# Shaping a minibinder against shikimate kinase

The target was shikimate kinase from Bacillaceae: MKSIYLIGFMGSGKTTVASILAKRLGLSVQDTDQMVEDYYHLPIGKIFADHGEEVFRNYEHQMLSITNQQNTVIATGGGIIESKANLSWLSDKEVVYLKTSWHEIVRRLKFDNNRPIWNDHSRDKKALLARRESKYEQASKYIIHTDNKHADEIAEEMIRLIRIDD

The starting design was an 82-residue minibinder: SYEELDEAFREAARALSSGENVEEAMREFFDFLERFIEEQGGDEDYGYITREEYEYIRRLYEEDFEAFKNYIYRYYYEMFYN

The two are predicted to dock like this:
């Protein structure tokens, strides 16, 4: 089956949903941020500090371009839609937008022990989500609203949507 | 303010990446965080930093510098670009 690309803002559950969906469908999992760090042997934050956003987006696109196009669920970074090259690559792919409200993002990130400190009063992050929403919608074939849903429920909803379009 | 706090993390990430004036930059970073925690007082929200999280970051700096750098780099990416 064609690979499935998950897009959405940080805290939308892309990595968790990708893992559950892949397990239920017997698919592999890839994560584009992890692929960048593994391939270039650098933390993404160091890439930004040393080289800036343009270089990171180039590395991100290179990793996106070598993702498995069959039998894989791909979790992407929150900024995957910021690059025109990435948008062009995704234009003929099975792309699912995990749409999560700002309030739900804040709630989820407060309880995530594996993330750096999160700040729910950051106007910059809320504004960033607002600027990205139309890009996520334009890049996606399917939109799944994730508020008040467990990752298992989101994965089941995705399976139903994909099977209907088959 | 959140903008000053996020900028402190950005400056820490850049100093760590360049390797220049790292000790001075880290003293300024931790001095700023201490003042920020004092000014936060009473807020039970999981906002920018709790005292527990501050102490964790300090222990990383003192005991596992590579983990400390990775923590700072993750914050920089997560807050500004992800």

All structures and binding changes described here were computed, not observed in experiments.

## Y2->E/D6->N/I49->L/Y71->E

This mutant was predicted to grip the target more tightly than the starting design, and became the incumbent. In the binder's first helix, Y2 had rested against target H121, whereas E2 hydrogen-bonded to target S122 and the backbone of R123 and D124. N6 also bonded to target D124, which an amide plausibly suits better than another acid. Loop residue L49 lost its predecessor's contact with target I117, but E71 in helix 4 reached it while keeping P116. No single substitution could be credited.

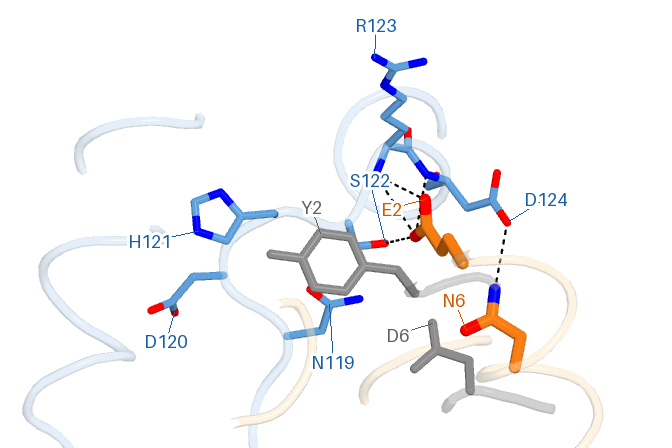
Y2->E and D6->N beside target N119 to D124, with old side chains gray, new ones orange and target residues blue. In every panel, a dashed line is a polar contact in that particular model; the description keeps to bonds found in a majority of the models.

## S17->T/R74->Y

Under these substitutions, the modelled interface became far weaker, and no reliable pose emerged. S17 in helix 1 had hydrogen-bonded to target K46 and D50, while R74 in helix 4 had bonded to the backbone of target I117, despite lying near the like charge of R115. A branched threonine or rigid tyrosine may have fitted poorly.

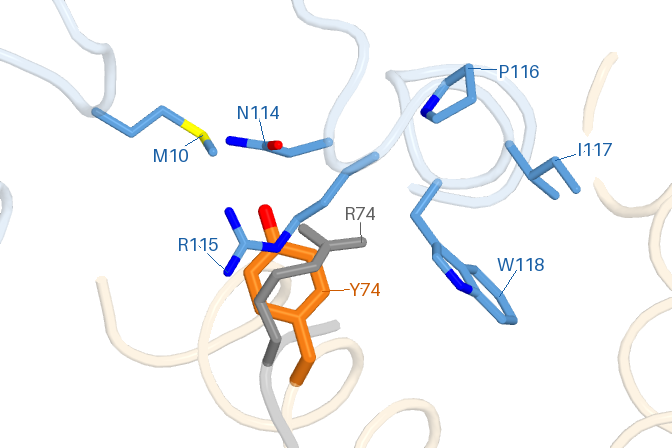
R74->Y with target M10 and N114 to W118.

## E2->L/L5->F/E71->K

This change seemed to hurt predicted binding. L2 lay against target D124 without the hydrogen bonds of E2, and position 5 made no lasting contact before or after. K71 left target P116 and I117 and only grazed N114 and N113. Repulsion from nearby target R115 was one possible reason.

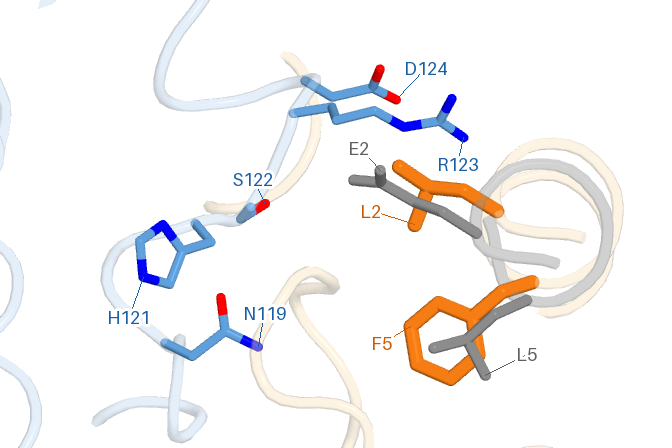
E2->L and L5->F beside target N119 and H121 to D124.

## Y48->N/N70->L/Y81->I/N82->A

The prediction marked this set as strongly affinity-reducing. At the binder's C terminus, A82 kept a backbone hydrogen bond to target R132 but lost asparagine's contacts with M10, G78 and K125. I81 still met target F48, exchanging E53 for F56 and adding a backbone bond to R57. Loop residue N48 traded packing on target N119 and H121 for bonds to S122, and position 70 remained peripheral. The loosened terminus was a plausible cause.

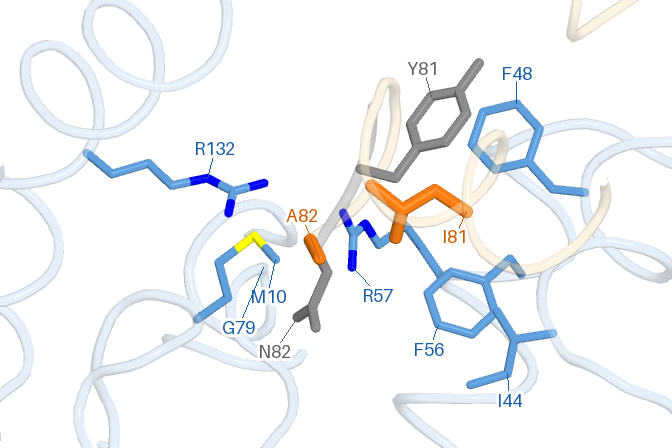
N82->A and Y81->I among target M10, F48, F56 and R132.

## D45->T/G47->H

For binding to the target, this pair was predicted to be roughly neutral, and the incumbent stayed. T45 gave up a backbone hydrogen bond to target H121, and H47 only brushed N119 to H121. This part of the binder's loop apparently contributed little.

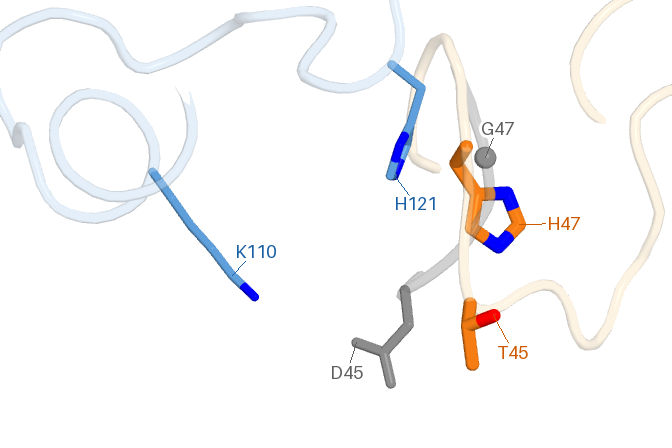
G47->H and D45->T near target K110 and H121.

## L5->Q/G47->H/N82->W

The mutant's predicted grip was much looser, with no dependable placement on the target. L5 had made no sustained contact, and H47 had just been tolerated, so suspicion fell on W82. Asparagine had tucked against target M10 and bonded to the backbone of G78, where a bulky indole probably could not follow.

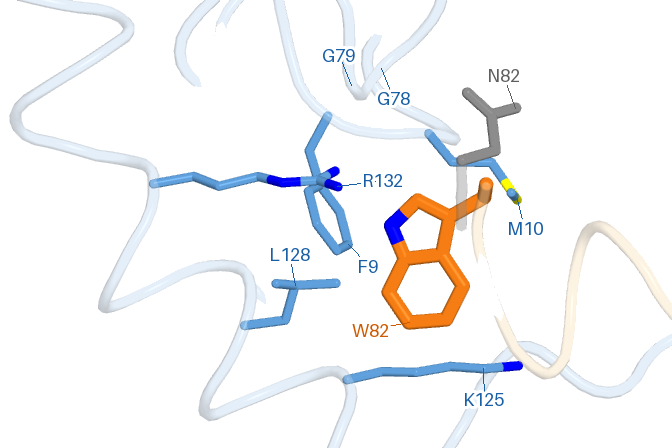
N82->W among target M10, G78, K125 and R132.

## R14->K/S17->A

With these helix 1 substitutions, the computed interface grew stronger, and both were carried into a new incumbent. K14 lay against target A49, as arginine had. A17 gave up serine's side-chain hydrogen bonds but kept the backbone bond to target K46 and packed on A49 and D50. A small, helix-favoring residue may have mattered more here than a hydroxyl, though the effect of K14 could not be separated.

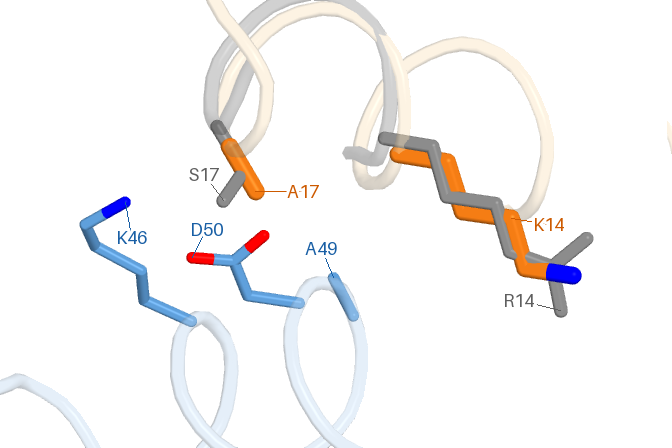
S17->A and R14->K facing target K46, A49 and D50.

## Y73->V/Y81->T

This change appeared to hurt badly, leaving no credible predicted complex. Both tyrosines belonged to helix 4: Y73 had covered target P43, G45 and K46, and Y81 had packed on target F48 and E53. Short, branched side chains presumably could not replace those broad surfaces, and they also favor helices less.

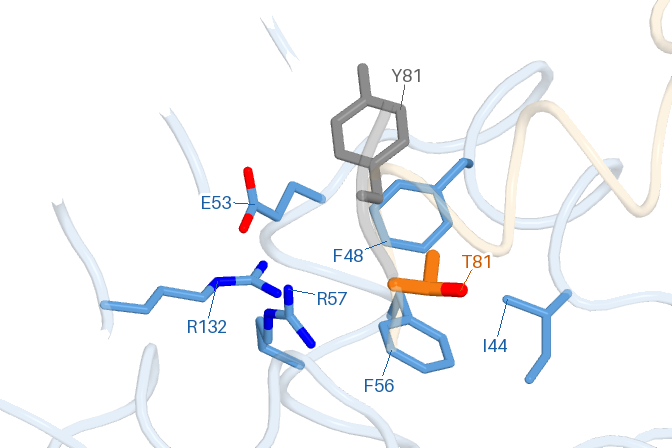
Y81->T laid onto the earlier design's pose, near target F48, E53, F56 and R132.

## A17->L/Y48->L/Y76->F/F80->Y

These substitutions were computed to reduce affinity severely, and the pose became uncertain. A17 had sat close against target A49 and D50, so leucine may have been too large. The mutant also replaced Y48, which had lain on target N119 and H121, and Y76, which had covered G45, F48 and A49. F80 had only skimmed target L128.

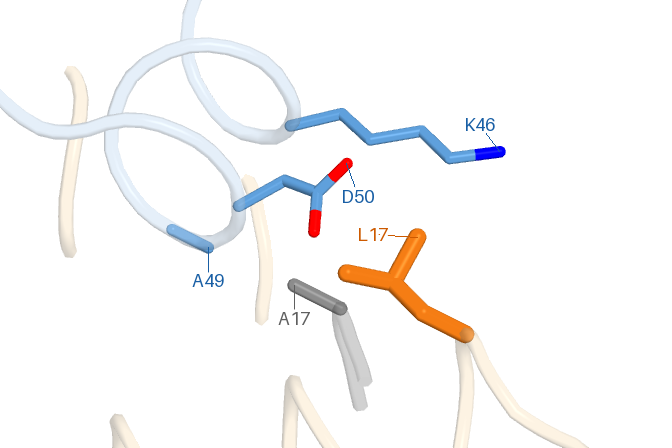
A17->L against target K46, A49 and D50.

## G47->R/Y48->K/M79->L

For predicted binding, this combination was detrimental. In helix 4, M79 had packed on target W118 and N119, whereas L79 merely brushed K125. Methionine's longer, flexible chain probably reached the tryptophan more easily. In the binder's loop, R47 packed on target N119 and K48 made a backbone bond to it, but the packing of Y48 was gone.

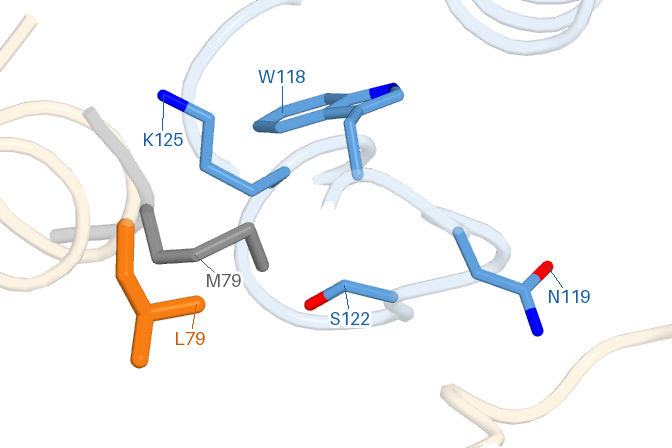
M79->L near target W118, N119, S122 and K125.

## E53->Y/Y73->Q

The modelled grip was far looser, and the binder found no convincing position. Binder E53 in helix 3 had packed on target I117, where a tyrosine may have been too bulky. Q73 also removed the ring that had lain across target P43, G45 and K46, and either substitution could have been responsible.

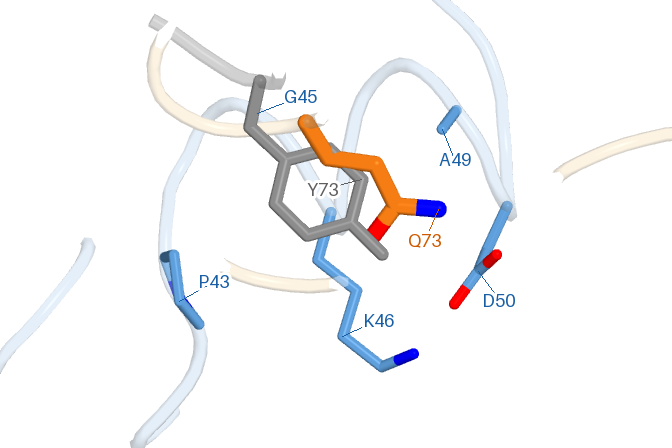
Y73->Q beside target P43, G45, K46, A49 and D50.

## A17->L/Y48->R/N70->D/E71->K

Under this set, the predicted interface weakened drastically, and no trustworthy pose remained. Leucine again replaced the alanine beside target A49 and D50, Y48 lost the ring that met target N119 and H121, and K71 reversed the charge beside target P116 and I117. N70 had scarcely met target P43. L17 and K71 had both appeared in weaker mutants, so the blame could not be apportioned.

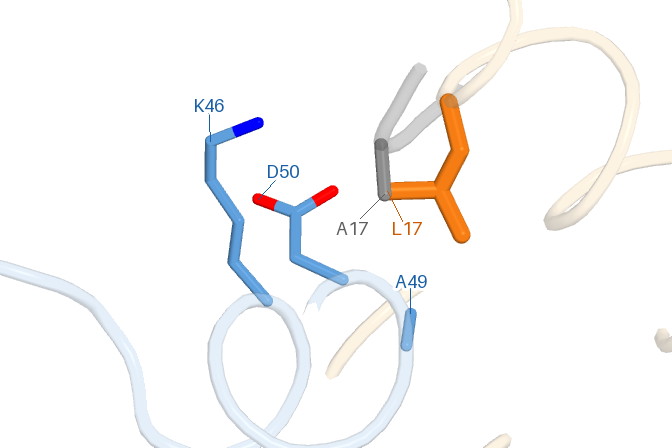
A17->L with target K46, A49 and D50.

## E2->N/E53->D/Y56->V

This change seemed to do little to predicted binding, and was not kept. N2 shifted from target S122 and R123 to N119, while binder N6 exchanged its bond to target D124 for bonds to N119 and S122. In helix 3, D53 still packed on target I117, and V56 lost contact with P116. The binder's N terminus could apparently meet this target loop in several comparable ways.

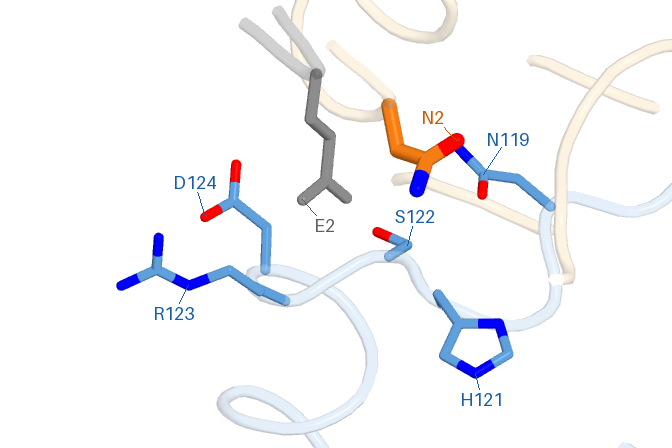
E2->N beside target N119 and H121 to D124.

## E71->Y/Y76->F/Y81->F

The calculation classed these helix 4 substitutions as affinity-reducing. Restored Y71 only grazed target P116, where glutamate had packed on P116 and I117. F76 kept target F48 and A49 but lost G45, and binder A17 came away from target A49 and D50. F81 preserved the tyrosine's contacts and added a backbone bond to target R57, making positions 71 and 76 the likelier causes.

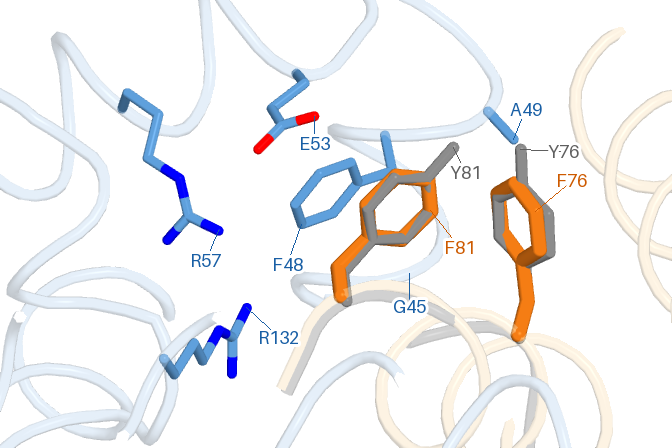
Y81->F and Y76->F with target G45, F48, A49, E53 and R132.

## A13->S/E53->F/Y73->F

For binding, this trio was predicted to be highly detrimental, which the local contacts did not explain. F73 still covered target P43, G45 and K46, F53 packed on target P116 as well as I117, and S13 barely reached target A49. Binder K14 and A17 did lose their packing on A49, and N6 its bond to target D124, perhaps because helix 1 had shifted.

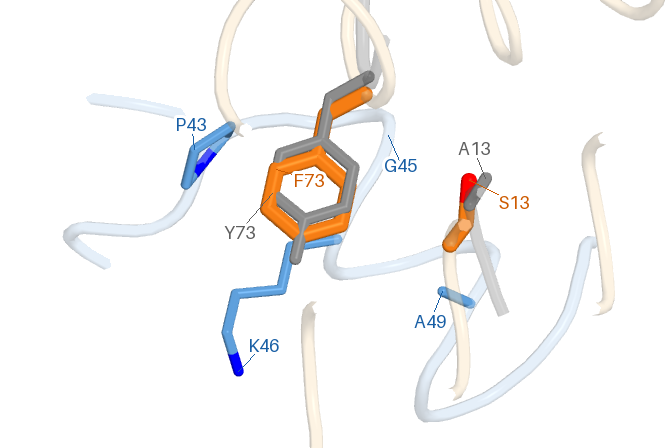
Y73->F and A13->S near target P43, G45, K46 and A49.

## E2->D/Y75->A/E78->D

This mutant was predicted to hold the target more tightly, and became the incumbent, although it shed contacts. D2 retained only packing on target S122, and A75 no longer touched target I117. D78 kept target M10 and the backbone bond to K125 but lost the salt bridge to R115, which binder E53 took over. Smaller side chains in helix 4 may have allowed that exchange, though no substitution was tested alone.

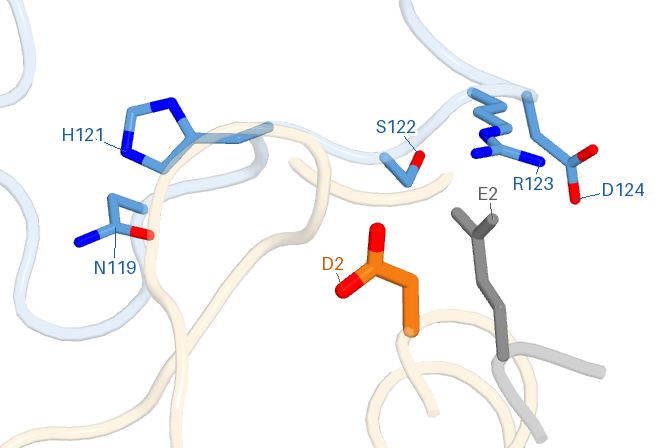
E2->D alongside target N119 and H121 to D124.

## Y46->I/Y76->W

With this pair, the modelled interface became weaker. W76 packed on target F48 and A49 but, like phenylalanine before it, missed G45, suggesting that tyrosine fitted this surface best. Loop position 46 was marginal with either residue. Binder D2 gained contacts with target D124, but the salt bridge between binder E53 and target R115 disappeared.

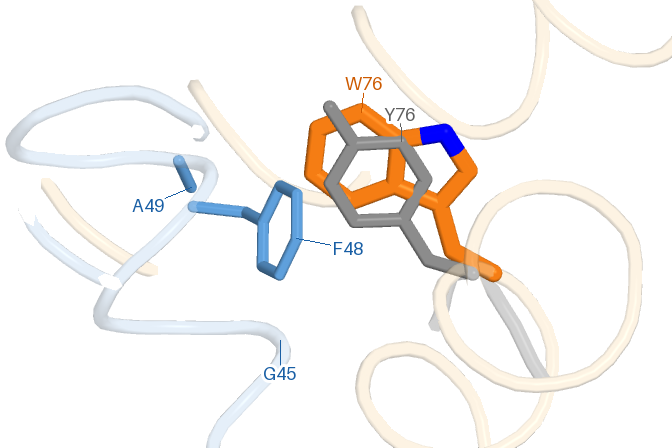
Y76->W over target G45, F48 and A49.

## F9->Y/K14->M/Y77->I

This change seemed to hurt greatly, and the prediction gave no reliable pose. In helix 1, F9 had made no lasting contact and K14 had only brushed target A49. Y77 in helix 4, however, had packed on target I44 and F48 while hydrogen-bonding to D33. Isoleucine offered neither that reach nor a hydroxyl, and was the likeliest cause.

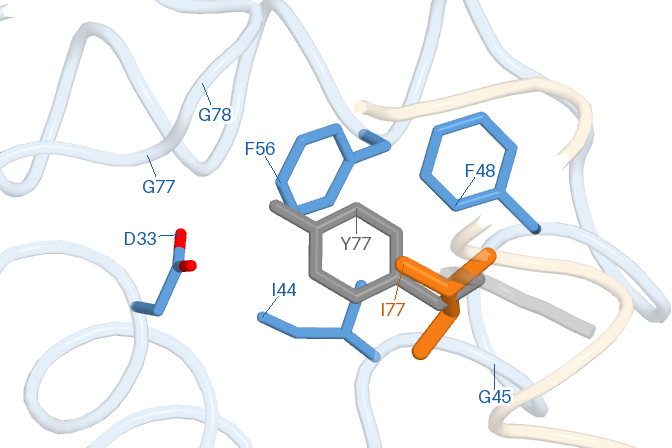
Y77->I among target D33, I44, G45, F48 and F56.

## What the target wants from a binder

The best design was the incumbent left by E2->D/Y75->A/E78->D: SDEELNEAFREAAKALASGENVEEAMREFFDFLERFIEEQGGDEDYGYLTREEYEYIRRLYEEDFEAFKNEIYRAYYDMFYN

It differed from the start by Y2->D/D6->N/R14->K/S17->A/I49->L/Y71->E/Y75->A/E78->D, and was predicted to bind far better, with a confidently modelled interface.

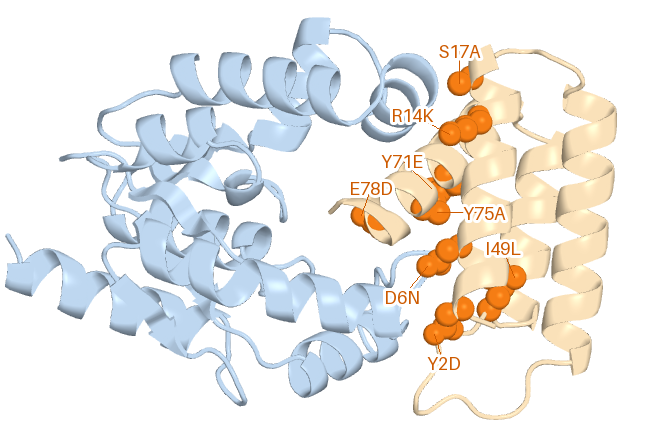
The final complex, with the target pale blue, the binder pale orange and side chains that differ from the start as orange spheres.

The predictions favored an interface carried by helix 4, with four tyrosines along the target's helical surface: Y73 on P43, G45 and K46, Y76 on G45, F48 and A49, Y77 between D33, I44 and F48, and Y81 on F48. They also favored binder M79 against target W118, and a compact, polar N82 meeting target M10, G78, K125 and R132. Every mutant that altered one of these fared worse, although always alongside other substitutions.

Around the target's R115 to I117, the predictions favored acidic residues at binder positions 53 and 71, with I57 packing on I117 and room for alanine at 75 and aspartate at 78. Binder position 2 did best as a polar or acidic residue, and position 17 as alanine. The predictions argued against bulk at binder positions 17 and 82, aromatics at 53, lysine at 71, and replacing Y48 or the four interface tyrosines of helix 4.